The target is a DUF4219 domain-containing protein from Phytophthora, possibly just one domain of it.

Target sequence: MADQLKFTSEGVPKNWKGKDWQAYKFAMQMVFREAELMEIVDGTITKETLSDVETEEKFDKKQTKIMRLIGMSVPSEILHQIRDKMTGTEMWEALCDLFENKLNKTVKAHTIRRLRDELWTVEFSPGGNMNLHLSKMFNIRTELQTLQYAVDDIDMVEMMLESLPAQAEFESLKSSIRYSADTTLPRSAS

Starting binder: MTYKEELEEYIKMLEEIKEEYKKIDPEAAKLIENFIKLLDKLSNIPPEDVKNSKDFQEFLKSLQ

Structure prediction before any mutation:
Amino acid sequence: MADQLKFTSEGVPKNWKGKDWQAYKFAMQMVFREAELMEIVDGTITKETLSDVETEEKFDKKQTKIMRLIGMSVPSEILHQIRDKMTGTEMWEALCDLFENKLNKTVKAHTIRRLRDELWTVEFSPGGNMNLHLSKMFNIRTELQTLQYAVDDIDMVEMMLESLPAQAEFESLKSSIRYSADTTLPRSAS
Amino acid sequence: MTYKEELEEYIKMLEEIKEEYKKIDPEAAKLIENFIKLLDKLSNIPPEDVKNSKDFQEFLKSLQ
Repeated sequence: MADQLKFTSEGVPKNWKGKDWQAYKFAMQMVFREAELMEIVDGTITKETLSDVETEEKFDKKQTKIMRLIGMSVPSEILHQIRDKMTGTEMWEALCDLFENKLNKTVKAHTIRRLRDELWTVEFSPGGNMNLHLSKMFNIRTELQTLQYAVDDIDMVEMMLESLPAQAEFESLKSSIRYSADTTLPRSAS
Repeated sequence: MTYKEELEEYIKMLEEIKEEYKKIDPEAAKLIENFIKLLDKLSNIPPEDVKNSKDFQEFLKSLQ
């Protein structure tokens, strides 16, 4: 049975051991919202948007409070990994990155493989909508780029060429492009 | 349809997709734009002469 979170009178998690990240994250977000800190935590308000010294001092005090709230709520081994940040906003971002990247890496790798397989199997059906076909190819490319997986431009060109009508003139065009790409252009490692 | 007519229709579809991606993925929009320019220039050249054309060589350069 997973440990249940225990809380201070202000709702801050205590004795959290680094498990059940989503429960900890939710609890801390409620604390930040009740204390009117959430806009600073999420970066909506920054020091560059402030108009005077008094407001800057209040902002800095709130950043220090965010850092204290995070620091009192995490185990020492986690604190060690985020304590070098200069602001509460940065500490919160680092903490989210620490816990969300491991899960995201597994999901990301699976998603990348599925999208790659889907991209390389996209075929234009006779009588189908060519605009939808081409849009699907580029949508998949954009999704892969968002996941930091680069699709080589030459691979996109080859896929666009395969969507051209089946005529001898287009086959000559495709052959010319493929021959030149094979002899002159490098490919990224897959 | 003729080769030229089908090529012009294909280019029209690529133009629409390019405009869609200008804000979403500017690199994709640029790739599509460069490919459209190639196809438009090649629409008046016999397919067997394509590999010697200046426009084709410029396109290959743009992929780097």

All structures and binding changes here are computed predictions, and none has been measured at the bench.

The first mutant combines Y3L and Y10A, both in the binder's helix 1. Y3 rests against the target's E169 and F170, while Y10 lies against target M130 and L164 and hydrogen bonds to S163 and the backbone of M160. Looking at the pair, the predicted binding verdict is strongly unfavorable, so the starting design remains the incumbent, the best so far. The mutant cannot be placed reliably on the target. Losing two aromatic rings probably removes too much buried surface, though the blame cannot be divided between them here.

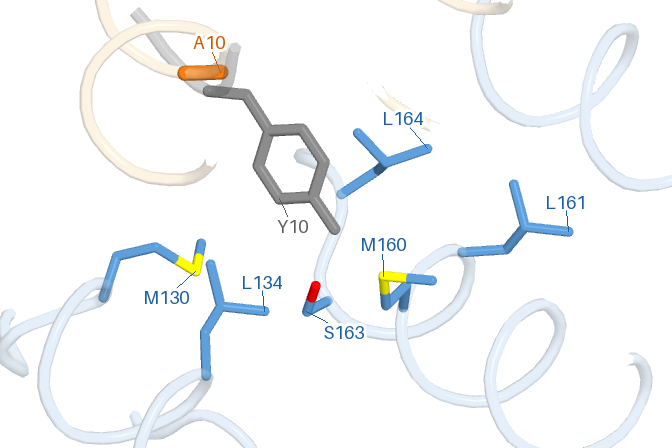
Y10A laid onto the earlier design's pose, with the old side chain in gray, the new one in orange, and target residues including M130, M160, S163 and L164 in blue. Each close-up shows one of several predicted models, with close polar atoms joined by dashes; the text follows the consensus of the predictions, so the two can differ.

Next is N52T, in helix 3, where the asparagine has no consistent contact with the target. For this variant, the interface is predicted to bind better, and it becomes the incumbent. The threonine has no consistent contact either. Elsewhere, binder Y3 and L42 pick up target L173 and binder Y10 picks up F170, while binder F59 and L63 lose V157. A small adjustment in how the helices sit could be responsible, but nothing at position 52 directly explains the gain.

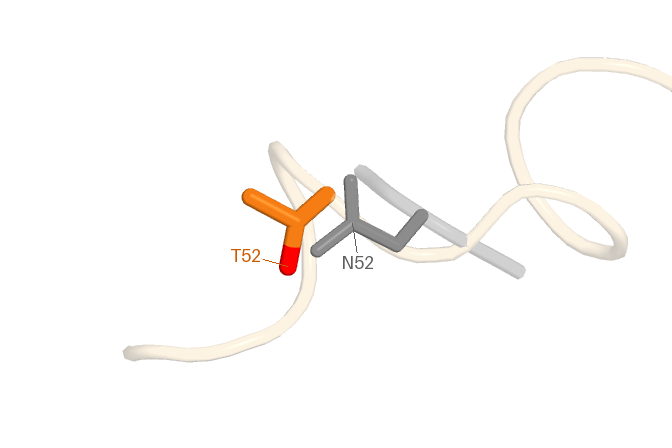
N52T, with no target residue close enough to draw.

L31F changes a helix 2 leucine that sits among the target's F138, D153 and M156. Introducing it lowers the binder's predicted affinity, so leucine stays. The phenylalanine keeps those neighbors and also reaches target V157 and M160, but the binder shifts. Its Y10 trades target F124 and F170 for L134 and a hydrogen bond to the M160 backbone, and its Y3 loses L173. The larger ring seems to fit only by disturbing helix 1, a reminder that extra contacts at one position can come at a cost elsewhere.

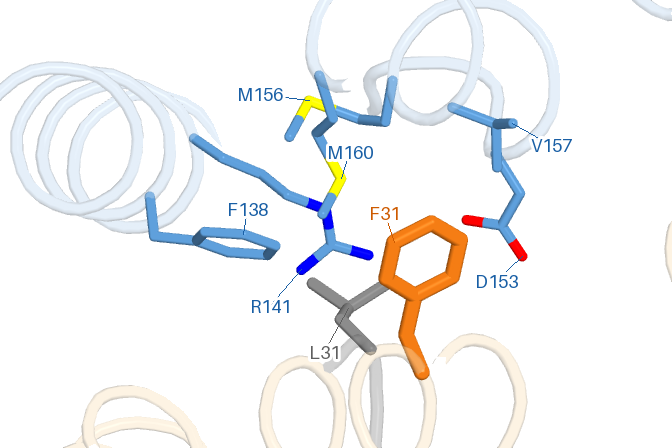
L31F among target F138, D153, M156, V157 and M160.

Y10I replaces the helix 1 tyrosine, which in the incumbent touches target F124, M130, L164 and F170. In this mutant, predicted target binding is greatly diminished, and the replacement is dropped. No trustworthy bound arrangement emerges. Isoleucine is as suitable for a greasy patch as any side chain in chemical terms, so the likely problem is shape: a short, branched group cannot span what a long, flat ring does.

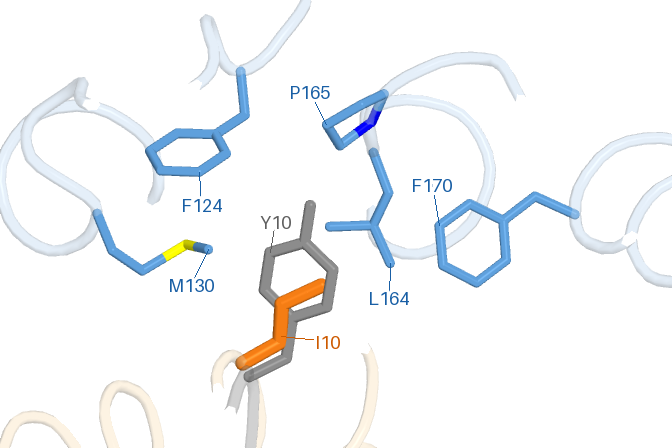
Y10I beside target F124, M130, L164, P165 and F170.

F35Y adds a hydroxyl to a helix 2 ring that nestles against target M160, L161 and L164. The variant is expected to bind the target worse, and the incumbent stands. The tyrosine keeps M160 and L161 and forms a hydrogen bond to the M160 backbone, but no longer touches L164. A hydroxyl must give up its water to enter a nonpolar patch, and the new bond may not repay that cost.

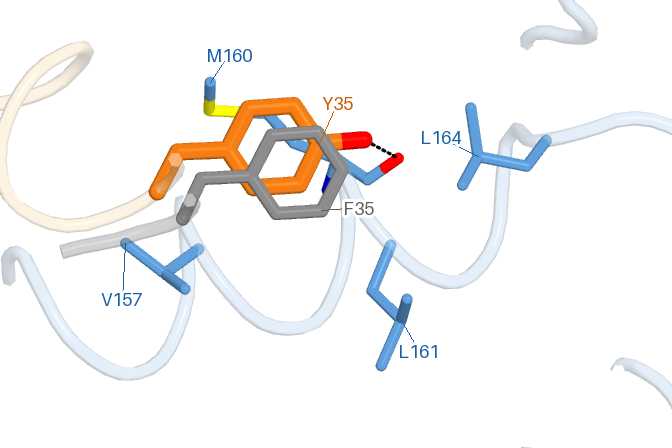
F35Y against target V157, M160, L161 and L164.

In helix 4, Q57L replaces a glutamine that hydrogen bonds to target S180. The variant's computed affinity is about the same, and it is not carried forward. Leucine cannot make that bond and finds no lasting contact of its own. The bond was presumably worth little, as is common for polar contacts that water can readily replace.

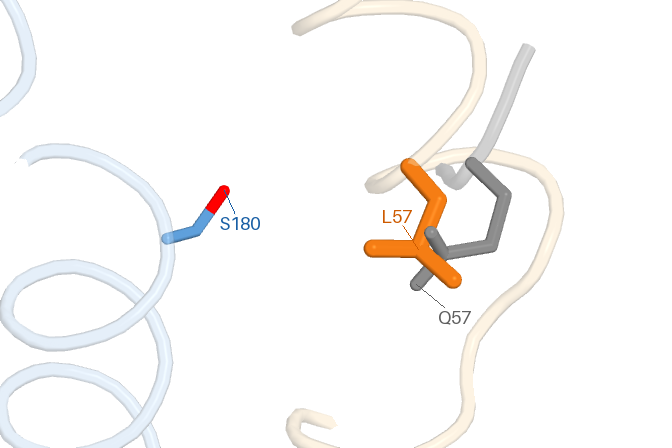
Q57L near target S180.

The next mutant pairs F35L in helix 2 with F56L in helix 4. F35 touches target M160, L161 and L164, and F56 leans on target I177. Looking at the two together, the predicted verdict is favorable, and both join N52T in the incumbent. L35 keeps M160 and L161, L56 has no regular partner on the target, and binder Y10 gains a hydrogen bond to the backbone of target P165. Both positions lose contacts, so perhaps the smaller side chains let the binder as a whole settle more comfortably. Neither replacement can be given the credit alone.

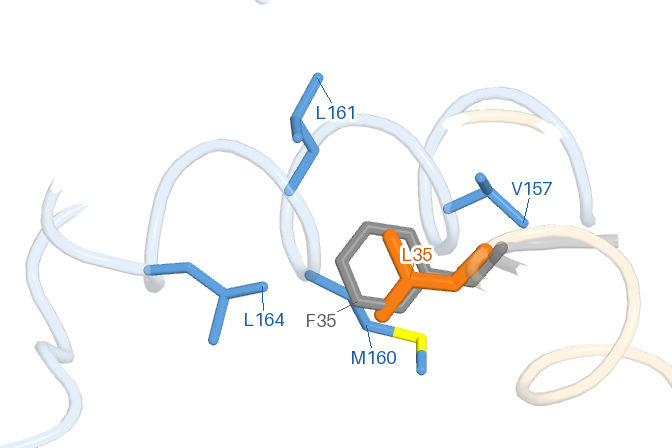
F35L against target V157, M160, L161 and L164.

A28Y puts a tyrosine in helix 2 where an alanine's methyl group meets target F138. Introducing it sharply lowers the modelled affinity, so alanine is kept. There is no dependable pose to inspect. The likely reason is steric: where alanine is enough to reach the target, the helix already lies close, and a large ring would push the two surfaces apart.

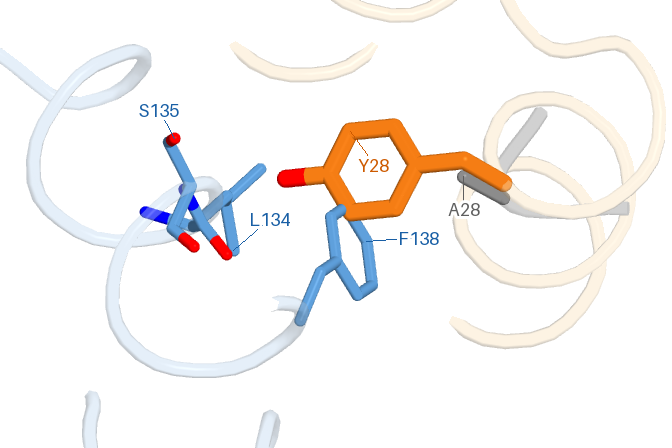
A28Y laid onto the earlier design's pose, with target L134, S135 and F138.

L35Y replaces the newly installed leucine, which contacts target M160 and L161. For this variant, the interface is predicted to bind worse, and L35 stays. The tyrosine keeps both neighbors and again hydrogen bonds to the M160 backbone. Binder L38 gains target V157, but binder Y10 loses its bond to P165. Tyrosine has now trailed both phenylalanine and leucine here, which supports the idea that this patch prefers a purely nonpolar side chain.

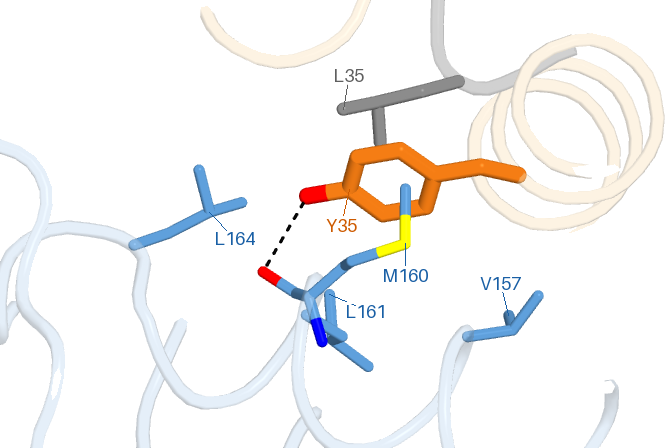
L35Y with target V157, M160, L161 and L164.

Y21F takes the hydroxyl off a helix 1 tyrosine that lies against target F138. In this mutant, predicted binding is preserved, and the incumbent is unchanged. The phenylalanine holds on to F138 and adds S135, while binder L39 picks up target F170. The hydroxyl appears to be dispensable as long as the ring remains.

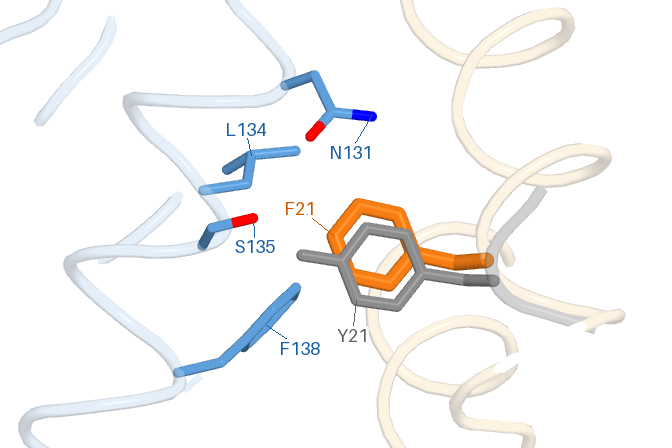
Y21F near target N131, L134, S135 and F138.

Y10V returns to the tyrosine that now touches target F124, M130 and L164 and bonds to the P165 backbone. The variant is expected to bind far worse and is set aside. Valine only grazes L164, and a new contact between binder I17 and target L134 does not make up for it. As with isoleucine, the side chain probably lacks the reach to fill this site. Both replacements remove ring and hydroxyl together, so their separate contributions remain unknown.

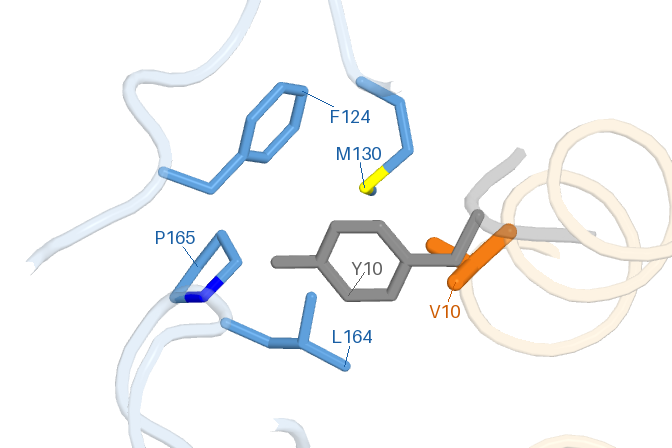
Y10V beside target F124, M130, L164 and P165.

L31R places a positive charge where the helix 2 leucine contacts target F138, D153, M156 and M160. The variant's predicted affinity decreases steeply, so leucine stays again. No convincing complex is obtained. One might expect a salt bridge with D153, but the other neighbors are hydrophobic, and burying a charge among them probably costs more than such a pairing could return.

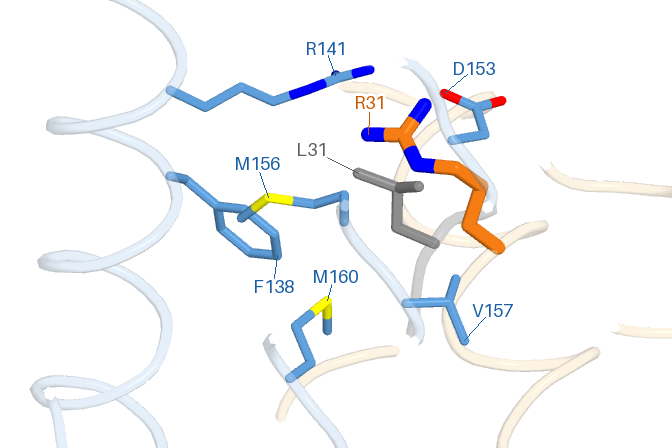
L31R laid onto the earlier design's pose, with target F138, R141, D153, M156 and M160.

I17P puts a proline into helix 1, replacing an isoleucine that touches target M130 and N131. Looking at I17P, the computed verdict is favorable, and it is added to the incumbent. Proline keeps both contacts and adds L134. Binder E27 also forms a salt bridge with target R141, binder M13 reaches F124 and binder L39 reaches F170, though Y10 loses M130. Proline usually destabilizes a helix because it has no backbone NH to donate. Here its compact ring, or a slight bend, may allow a closer fit, but I would not generalize that to other helices.

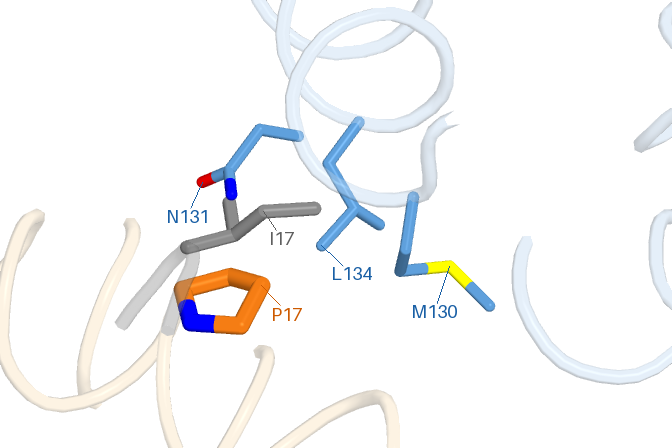
I17P against target M130, N131 and L134.

Y21T swaps the helix 1 ring resting on target F138 for a small polar side chain. For this variant, the interface is predicted to bind much worse, and tyrosine is retained. The binder no longer has a well-defined position on the target. Since phenylalanine was tolerated here, the loss most likely comes from removing the aromatic ring, and threonine's weak preference for helices may add to it.

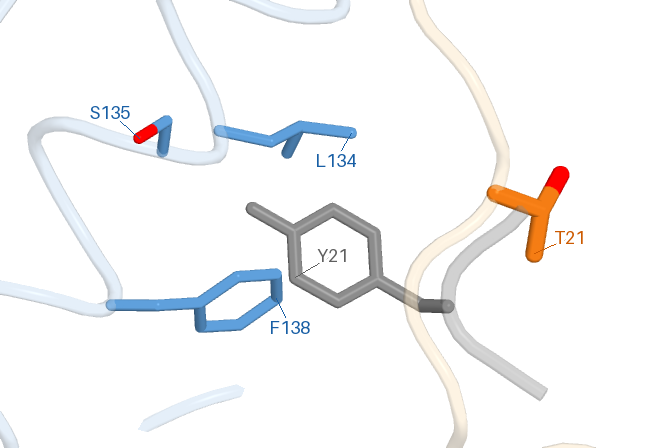
Y21T laid onto the earlier design's pose, with target L134, S135 and F138.

M13I and Y21F come together in helix 1, where M13 touches target F124 and M130, and Y21 touches target F138. Introducing both leaves the predicted affinity about where it was, and neither is adopted. I13 keeps only M130, while F21 again contacts S135 and F138. Binder E27 and L31 both lose target R141, and binder L60 gains A181. These changes may be minor or may offset one another, but the salt bridge does not look essential.

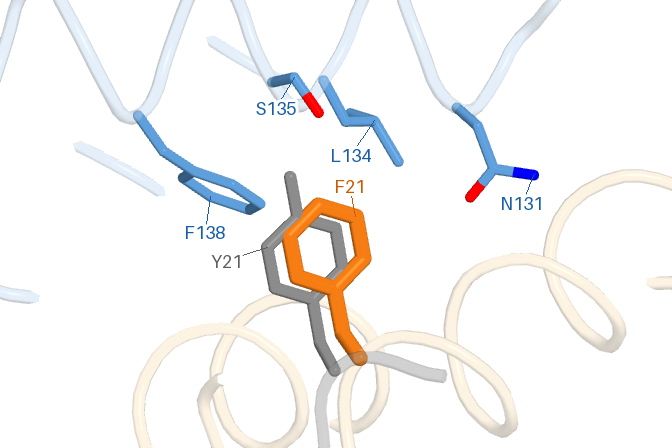
Y21F in the double mutant, with target N131, L134, S135 and F138.

K51H changes a helix 3 lysine that lies against target S176. In this mutant, modelled binding is preserved, and the incumbent keeps its lysine. Histidine makes only a glancing contact with target S180, which suggests that the lysine's contact contributes little.

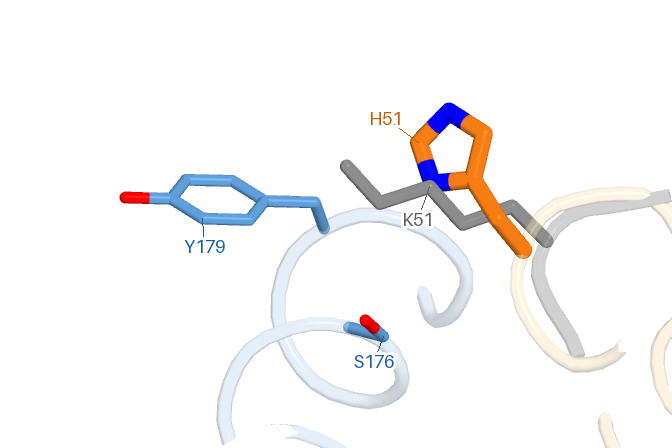
K51H near target S176 and Y179.

The best design overall carries I17P, F35L, N52T and F56L, and is predicted to bind far better than the start, with a confidently modelled interface.

Final binder: MTYKEELEEYIKMLEEPKEEYKKIDPEAAKLIENLIKLLDKLSNIPPEDVKTSKDLQEFLKSLQ

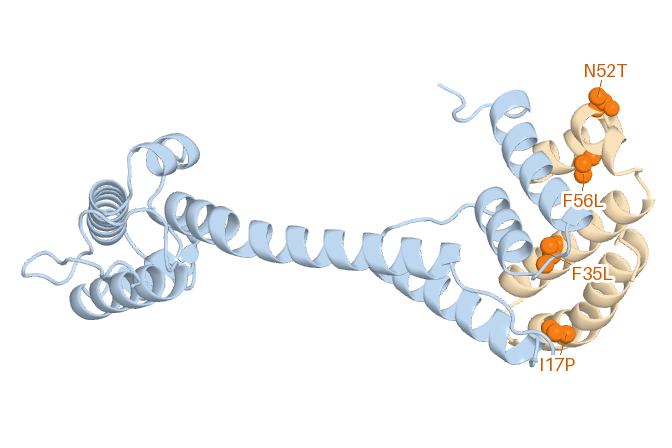
The whole final complex, with the target in pale blue, the binder in pale orange, and the side chains that differ from the start as orange spheres.

For this target, the predictions favor a largely hydrophobic binder face with closely matched side chain sizes. On helix 1, they favor tyrosine at position 10, reaching target F124, L164 and F170 and bonding to the P165 backbone, and an aromatic ring at 21, either tyrosine or phenylalanine, against target F138. Proline does better than isoleucine at 17. On helix 2, they favor a small alanine at 28 beside target F138, leucine at 31 against F138, M156 and M160, and a nonpolar residue at 35 against M160 and L161. Leucines at 35 and 56 are favored as a pair, and threonine at 52 seems to help indirectly. Positions 51 and 57 tolerate the replacements tried.

The predictions argue most strongly against short side chains at binder positions 10 and 21, a bulky ring at 28 and a positive charge at 31. They also disfavor phenylalanine at 31 and tyrosine at 35, even though one adds contacts and the other a hydrogen bond.